Nanobody variants against a DinB-like domain-containing protein

An aspartate in a loop, with a lysine on one side and an isoleucine on the other, marks the site of interest on our target, a DinB-like domain-containing protein from the Bacteroidota/Chlorobiota group. Every structure and binding outcome here is computed, not measured.

The target: MKKISVLTLLLISIQSFSQEKNYFFEIEDFQDNYSENAVVSRFLHSVGFRYYWATEGLNENDLKYKPSDTGISTRATLEHIYTLAIIINSGIKDIKVERSESYPELSYKELRENTLKLTKESIDLILKYSEDDFNSSKVRFGDQGYDFYNLFHGPISDSLYHIGQVVSYRRSSGNPIPRGVNHFLGKKM

The starting nanobody: QVQLVESGGALVQPGGSLRLSCAASGFTVSYNRMRWYRQAPGKEREWVATIWADPRYTAYEDSVKGRFTISRDDARNTVYLQMNSLKPEDTAVYYCAKRYYDKSLGRAETSWGQGTQVTVSS

This is the structural model for those sequences.
């Protein structure tokens, strides 16, 4: 005799699906010794965590918002952050940067998903970086290769700068980020 | 010392398949990113494929995507290139490569194998 109803099976499936949190929903507690890999990967995890919450639940009014005549829209800011994620990921892969001036064909949700996927891949690759990888990888624009450390003060730091702009723009467009995002702890409370 | 020895190159018909091997010594393949390059007659050496230390991540040059697969056997310290649906333009010497930091020169260098010849012709 089956006592589990179709409604109960549907609720179990929904709960199982919803219990798998996005990798960037929070930052796991640090459990290993400090190493170059651990430090860089955790910094990238911080970028992804901040981006995840900064971009959660944006509507069309948010996406169209501009802070001034000389500012760019929230949507254009998300496209710029995506470009930075491409640069970071390409440098970590030691491949040429390939990017567009804009991505009008991508929905906001696709743009967000692609940015998070690139950031996750970058973390996975860094976690297994050797000393040779750090010393030999280049950030490549056309035929020009820049030393790997330019990722840190360049696109990684620039990502945090622009994510902060999105947080601020959301206050101005009337849809601030959710309460309980604790940036110091990397937790949603 | 780092050594890379490629093997498995052969003469094959168009549409055929080959598996190339790169036996590595002097370092652990699974801790490193490994690359295949190829050089056709009269052309510069070009990148073909990469496998990262996390083997879930691989990349391919556009002309070989869907036809070539890079993989490795960690127990044998060996990298593979499975080449399917071979075309005459795949004719080249294939090289396995590892980049490293040369402390005495103060810069990144590339370790190359001797190469293995792949010829695709009717």
């Amino acid at each position: 005799m089956k006592k589990i109803s179709v409604l109960t099976l549907l609720l179990i499936s929904i709960q199982s699906f919803s219990q798998e949190k996005n990798y960037f929903f929070e930052i796991e507690d640090f459990q290993d010794n400090y190493s170059e890999n651990a430090v860089v990967s955790r910094f990238l995890h911080s970028v992804g965590f901040r981006y995840y919450w900064a971009t959660e639940g944006l509507n069309e009014n948010d996406l169209k918002y501009k802070p001034s005549d000389t500012g760019i829209s929230t949507r254009a800011t998300l496209e710029h952050i995506y470009t930075l994620a491409i640069i970071i990921n390409s440098g970590i892969k030691d491949i040429k940067v390939e990017r567009s001036e804009s991505y009008p064909e991508l929905s906001y949700k696709e743009l967000r998903e692609n940015t998070l996927k690139l950031t996750k891949e970058s973390i996975d690759l860094i976690l297994k970086y050797s000393e040779d990888d750090f010393n030999s990888s280049k950030v490549r624009f056309g035929d020009q290769g820049y030393d790997f450390y330019n990722l840190f003060h360049g696109p990684i730091s620039d990502s945090l700068y622009h994510i902060g702009q999105v947080v601020s723009y959301r206050r101005s467009s009337g849809n601030p980020i959710p309460r309980g995002v604790n940036h110091f702890l990397g937790k949603k409370m | 010392q780092v050594q890379l020895v490629e093997s498995g190159g052969a003469l094959v018909q168009p549409g055929g398949s080959l598996r190339l091997s790169c036996a590595a010594s002097g370092f652990t393949v699974s801790y490193n990113r490994m690359r295949w390059y190829r050089q056709a007659p009269g052309k510069e050496r070009e990148w073909v494929a990469t496998i990262w230390a996390d083997p879930r991540y691989t990349a391919y040059e556009d002309s070989v995507k869907g036809r070539f697969t890079i993989s490795r056997d960690d127990a044998r310290n060996t990298v593979y290139l499975q080449m399917n649906s071979l075309k005459p333009e795949d004719t080249a010497v294939y090289y396995c490569a590892k980049r490293y930091y040369d402390k005495s020169l103060g810069r990144a260098e590339t370790s190359w194998g001797q190469g293995t010849q792949v010829t695709v012709s009717s």

Residues are numbered sequentially along each chain, not by an antibody scheme. All mutations are in the nanobody, and each design is built on and compared with the best so far, called the template.

Design 1. Arg56Met replaces a charged CDR2 side chain with a neutral one. The starting nanobody has no reliable placement on the target, so the arginine's partners are unknown. The design underperforms in silico and is set aside. It cannot be placed either, which leaves the result unexplained.

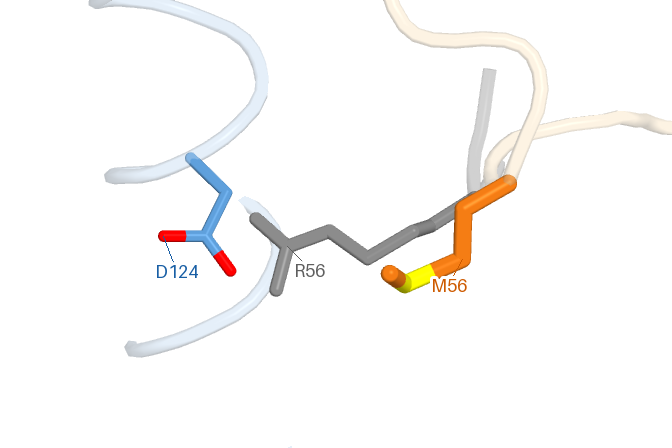
Arg56Met near target Asp124, with the old side chain in gray, the new one in orange and the target in blue. Each close-up shows one of several predicted models, with close polar atoms joined by dashes; only those that persist from model to model count as bonds in the text.

Design 2. Arg99Lys keeps a positive charge in CDR3, again with no prior contacts to go on. The variant is predicted to bind better and becomes the template. It has a defined pose, with Lys99 forming a salt bridge to target Asp94 close to target Arg140. The compact amine may fit beside that like charge more easily than a guanidinium.

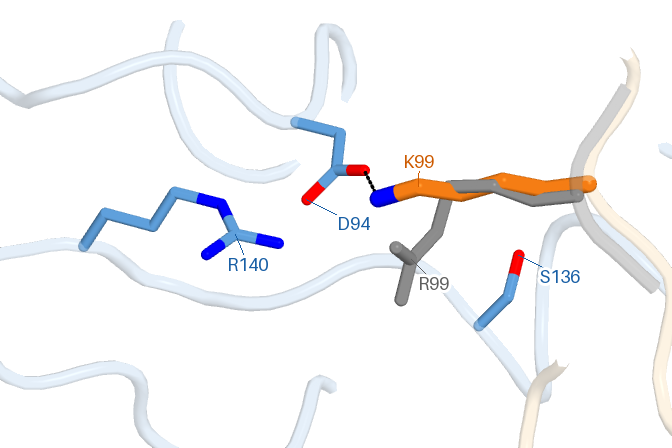
Arg99Lys with target Asp94, Ser136 and Arg140.

Design 3. Ala53Gly in CDR2 and Ala108Ser in CDR3 alter alanines that rest against target Lys128 and Ser136, respectively. A weaker binder is expected, and neither mutation is kept. The pose becomes uncertain. Glycine may loosen its loop, or the new hydroxyl may fit poorly, but the two effects cannot be separated.

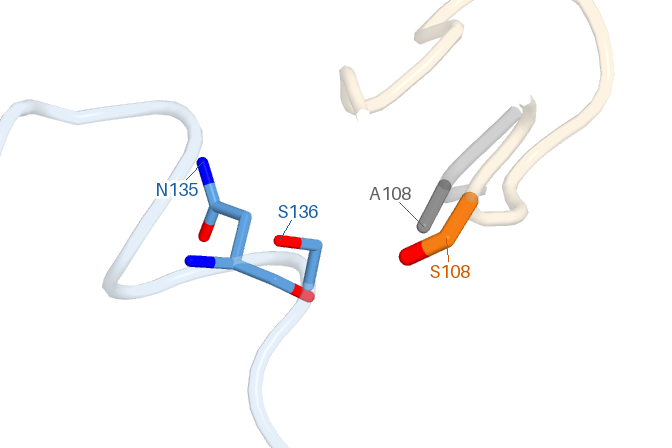
Ala108Ser beside target Asn135 and Ser136.

Design 4. Tyr101Asn shrinks a CDR3 residue that lies against target Asn135 and hydrogen-bonds through its backbone to target Asp132. Predicted binding is far worse, so the template stands. No dependable complex emerges. Asparagine could make the same backbone bond, which suggests that the missing ring matters.

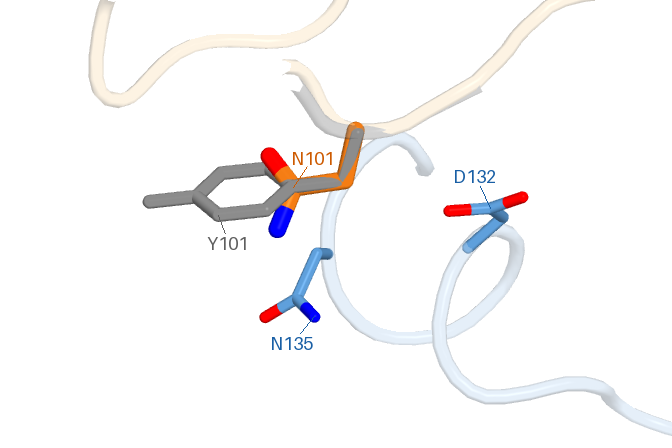
Tyr101Asn laid onto the template's pose, with target Asp132 and Asn135.

Design 5. Arg35Lys changes a CDR1 residue salt-bridged to target Asp94, while Trp52Met changes a CDR2 residue in contact with target Lys93 and Leu125. This pair outperforms the template in silico by a wide margin, and both mutations go forward. The new residues keep the old partners, but the surroundings shift. Nanobody Arg33 gives up packing against target Tyr129 and gains a salt bridge to Asp94, and framework Trp47 meets target Ile95. In CDR2, Ala53 eases off target Lys128, and Asp54 escapes the like charge of target Asp124. Smaller side chains probably let the whole face settle better, though neither mutation can be credited alone.

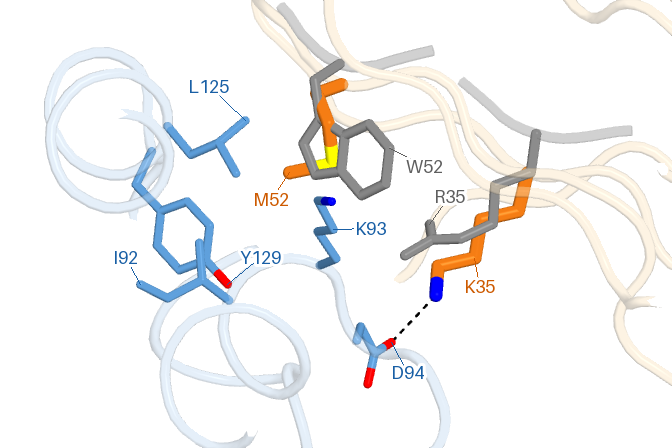
Trp52Met and Arg35Lys with target Ile92, Lys93, Asp94, Leu125 and Tyr129.

Design 6. Ala108Trp puts an indole where a CDR3 methyl group meets target Ser136. It is expected to be a far weaker binder and is dropped. The nanobody no longer docks convincingly, perhaps because there is too little room for the ring.

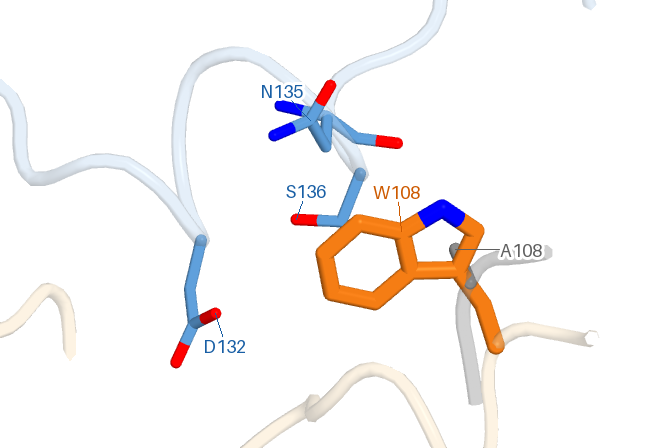
Ala108Trp with target Asp132, Asn135 and Ser136.

Design 7. Met52Ile introduces branching at the contact with target Lys93 and Leu125, and Tyr100Phe removes the hydroxyl from a CDR3 residue that only grazes target Asp132. The design underperforms heavily in silico, leaving the template unchanged. Its binding mode is unresolved. Isoleucine may lack methionine's reach and flexibility, but this pairing does not isolate that effect.

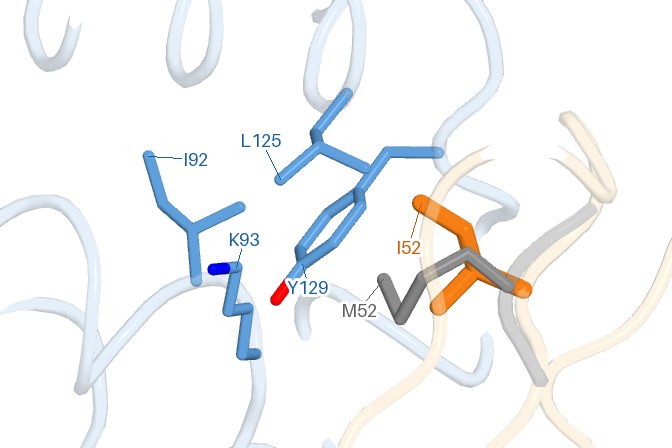
Met52Ile laid onto the template's pose, with target Ile92, Lys93, Leu125 and Tyr129.

Design 8. Tyr101Asn returns on the newer template, where the tyrosine still contacts target Asn135 and makes its backbone bond to Asp132. The variant is predicted to bind worse, so tyrosine stays. This time the pose holds and asparagine keeps both interactions. The contacts therefore do not explain the loss, although a ring plausibly covers more surface.

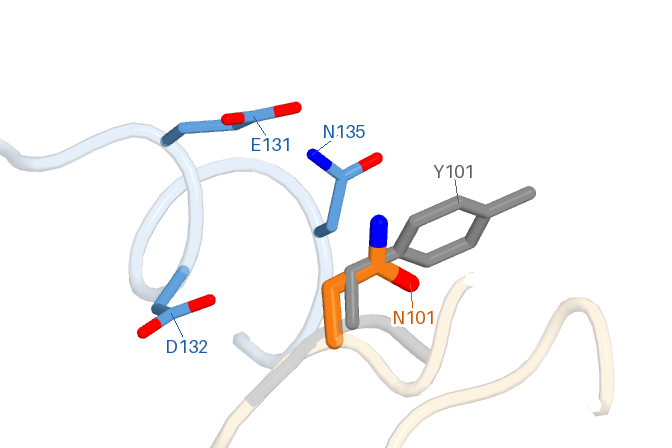
Tyr101Asn with target Glu131, Asp132 and Asn135.

Design 9. Tyr57Gln and Tyr101Gln exchange two rings for flexible amides. Tyr57 in CDR2 lies across Glu121, Asp124 and Leu125 of a target helix and hydrogen-bonds to that aspartate, while nanobody Tyr101 engages target Asp132 and Asn135. A much weaker binder is expected, and both tyrosines are retained. The complex cannot be modelled with confidence. Lost aromatic packing is a likely cause, at either position or both.

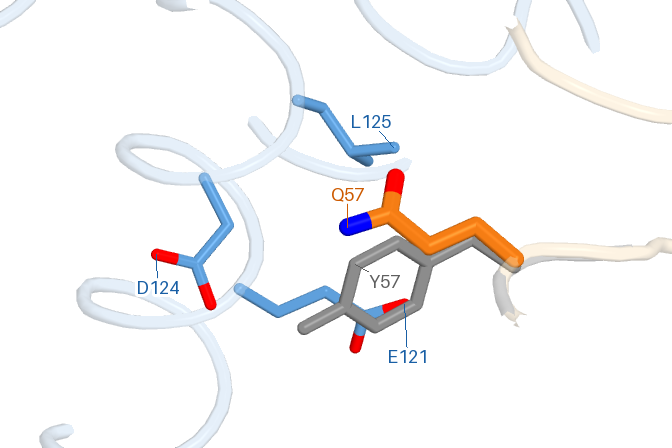
Tyr57Gln laid onto the template's pose, with target Glu121, Asp124 and Leu125.

Design 10. Arg33Lys conserves a charge in CDR1. On the target, the arginine forms salt bridges with Asp94 and Asp133 and hydrogen bonds with Tyr129, Ser137 and the Ile92 backbone. The lysine version is predicted to bind far worse and is not kept. It finds no settled pose. Presumably a single amine cannot span the partners that a broad, planar guanidinium reaches at once.

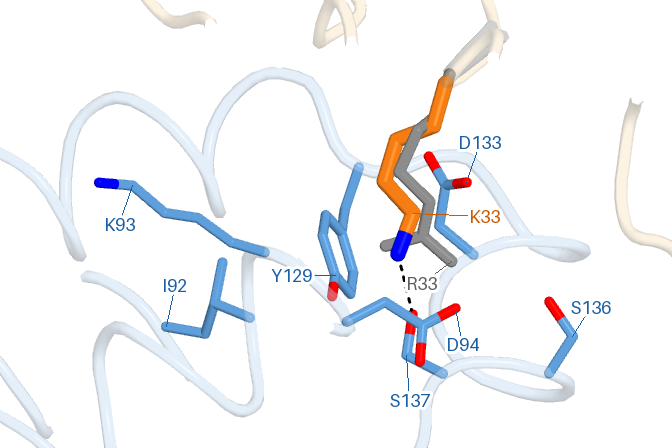
Arg33Lys among target Ile92, Asp94, Tyr129, Asp133 and Ser137.

Design 11. Tyr31Ser trims a CDR1 residue that just brushes target Ser130. It outperforms the template in silico and takes its place. Serine is equally peripheral, but over in CDR3, Lys99 gains a hydrogen bond to the backbone of target Ser136. The benefit may thus be indirect, through a small change in how the nanobody sits.

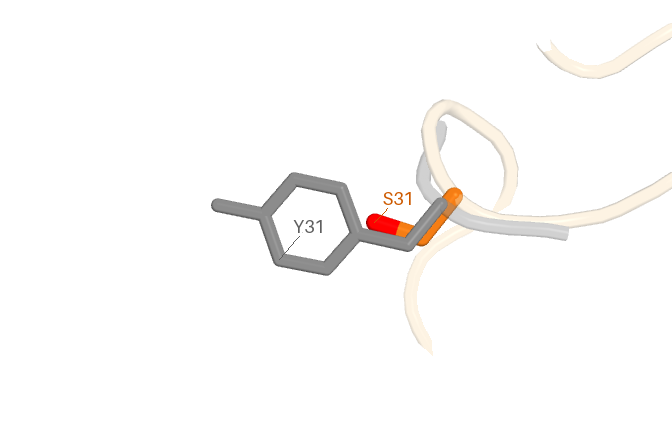
Tyr31Ser, with no target residue near enough to be drawn.

Design 12. Tyr100Phe now comes alone, at a position with only glancing contact to target Asp132 and Ser136. Predicted binding is essentially unchanged, and the template keeps its tyrosine. Phenylalanine skims the same residues, so the hydroxyl appears dispensable. This points toward Met52Ile as the liability in design 7, although the template differed there.

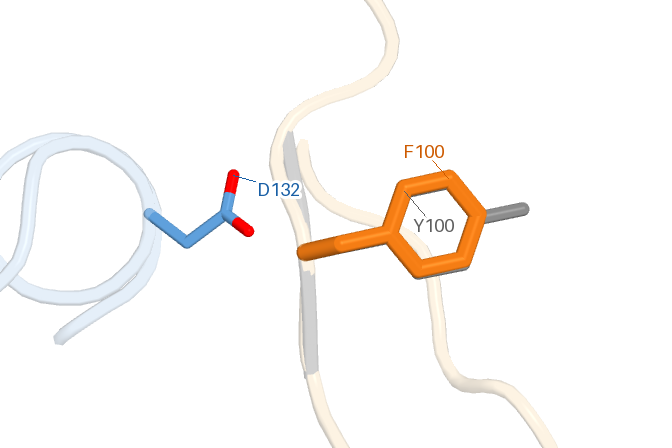
Tyr100Phe near target Asp132.

Design 13. Asn32Tyr in CDR1 and Asp54Glu in CDR2 enlarge residues that scarcely reach the target, the first near its Asp132 and the second near its Asp124 and Lys128. Together they underperform in silico and are discarded. Tyr32 now contacts target Ser130 and Glu54 forms a salt bridge with target Lys128, yet nanobody Lys99 loses its bond to the target's Ser136 backbone. The added contacts may come at the cost of a good fit elsewhere, through either mutation.

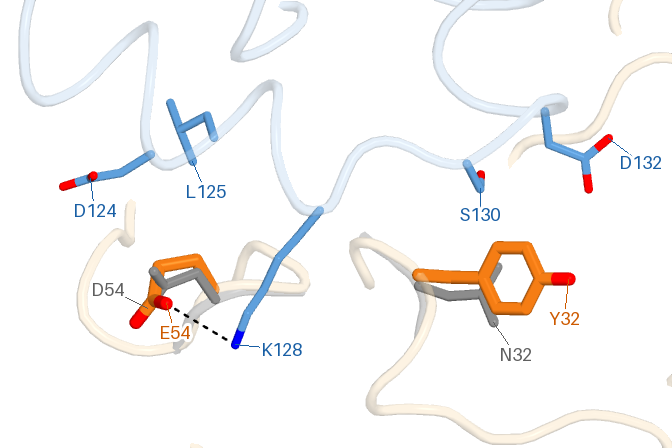
Asp54Glu and Asn32Tyr with target Asp124, Leu125, Lys128, Ser130 and Asp132.

Design 14. Tyr57Asn removes the ring that covers target Glu121, Asp124 and Leu125. The result is expected to be a far weaker binder, so the template holds. Asparagine retains only the Leu125 contact. Nanobody Arg56 also loses its salt bridge to target Asp124, and Lys99 its bond to target Ser136. A short amide seems unable to replace tyrosine's reach along the helix.

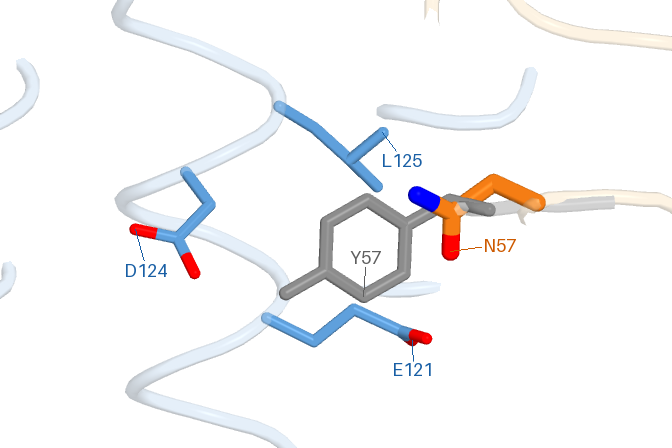
Tyr57Asn with target Glu121, Asp124 and Leu125.

Design 15. Ala53Trp adds bulk to a CDR2 position in faint contact with target Lys128. It is predicted to bind much worse, and alanine remains. The indole touches target Leu125, Lys128, Tyr129 and Asp133, but the salt bridges from nanobody Arg33 to target Asp94 and from nanobody Arg56 to target Asp124 disappear. The ring probably acts as a wedge, displacing interactions worth more than its own.

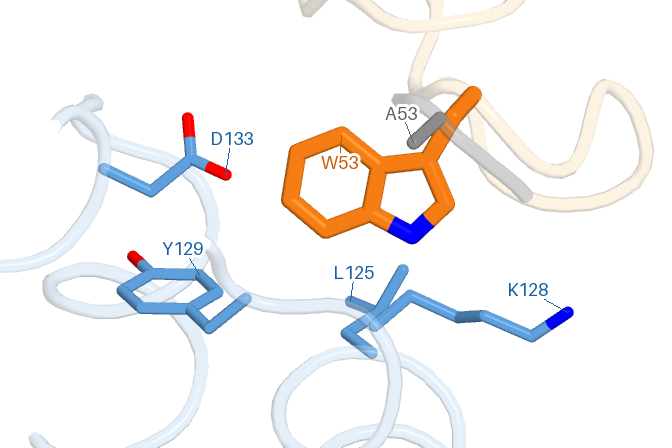
Ala53Trp with target Leu125, Lys128, Tyr129 and Asp133.

Design 16. Ala108Tyr places a polar ring at the alanine's contact with target Ser136. In silico it underperforms by a large margin and goes no further. Tyrosine lies against target Asp132, Asn135 and Ser136 and hydrogen-bonds to the aspartate, while nanobody Lys99 parts from target Asp94 and Arg140 and loses its Ser136 bond. As with tryptophan here, excess bulk is the likely problem.

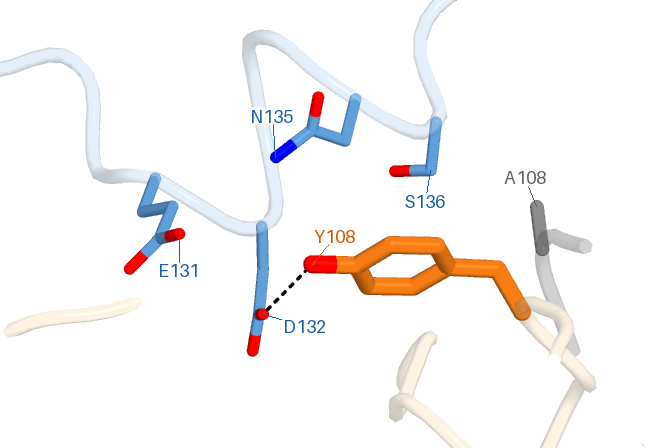
Ala108Tyr with target Glu131, Asp132, Asn135 and Ser136.

Design 17. Arg56Tyr substitutes a neutral ring for the arginine paired with target Asp124. Binding is predicted to be worse, and the arginine stays. Tyrosine makes no lasting contact with the target. Loss of the salt bridge is the simplest reading, and would also fit the methionine result in design 1.

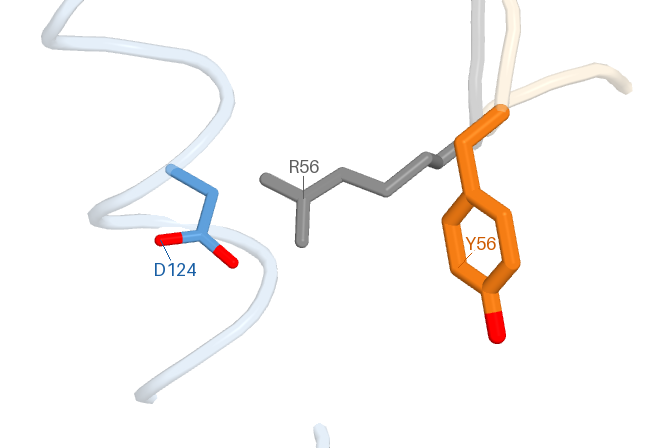
Arg56Tyr near target Asp124.

The best of the series is design 11, which carries Tyr31Ser, Arg35Lys, Trp52Met and Arg99Lys. It has a confidently modelled interface and is predicted to bind far better than the starting nanobody.

Its sequence: QVQLVESGGALVQPGGSLRLSCAASGFTVSSNRMKWYRQAPGKEREWVATIMADPRYTAYEDSVKGRFTISRDDARNTVYLQMNSLKPEDTAVYYCAKKYYDKSLGRAETSWGQGTQVTVSS

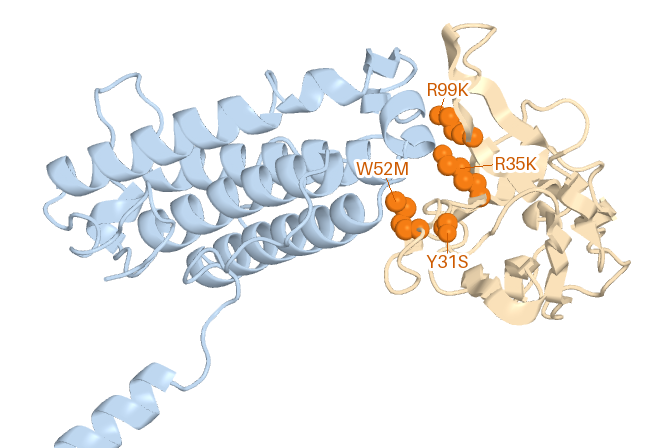
The whole final complex, with the target in pale blue, the nanobody in pale orange and the side chains that differ from the start as orange spheres.

Against this target, the predictions favor positive side chains matched to its aspartates. Target Asp94 takes nanobody Arg33, Lys35 and Lys99, while target Asp133, Asp124 and Asp132 pair with nanobody Arg33, Arg56 and Lys98, respectively. The kind of cation matters: arginine is preferred in the branching network at 33, and lysine at 99. Lysine at 35 is favored together with methionine at 52.

Around those charges, the predictions favor nanobody Tyr57 along the target helix, Met52 against target Lys93 and Leu125, and Tyr101 against target Asn135. Nanobody Trp47 and Ala59 cover target Ile95, though they, like Lys98, are never varied. Alanine is the preferred residue among those tried at 53 and 108, serine suits 31, and either tyrosine or phenylalanine serves at 100. The changes to avoid are amides at 57 and 101, loss of charge at 56, and large rings at 53 or 108, where added contact can cost existing salt bridges.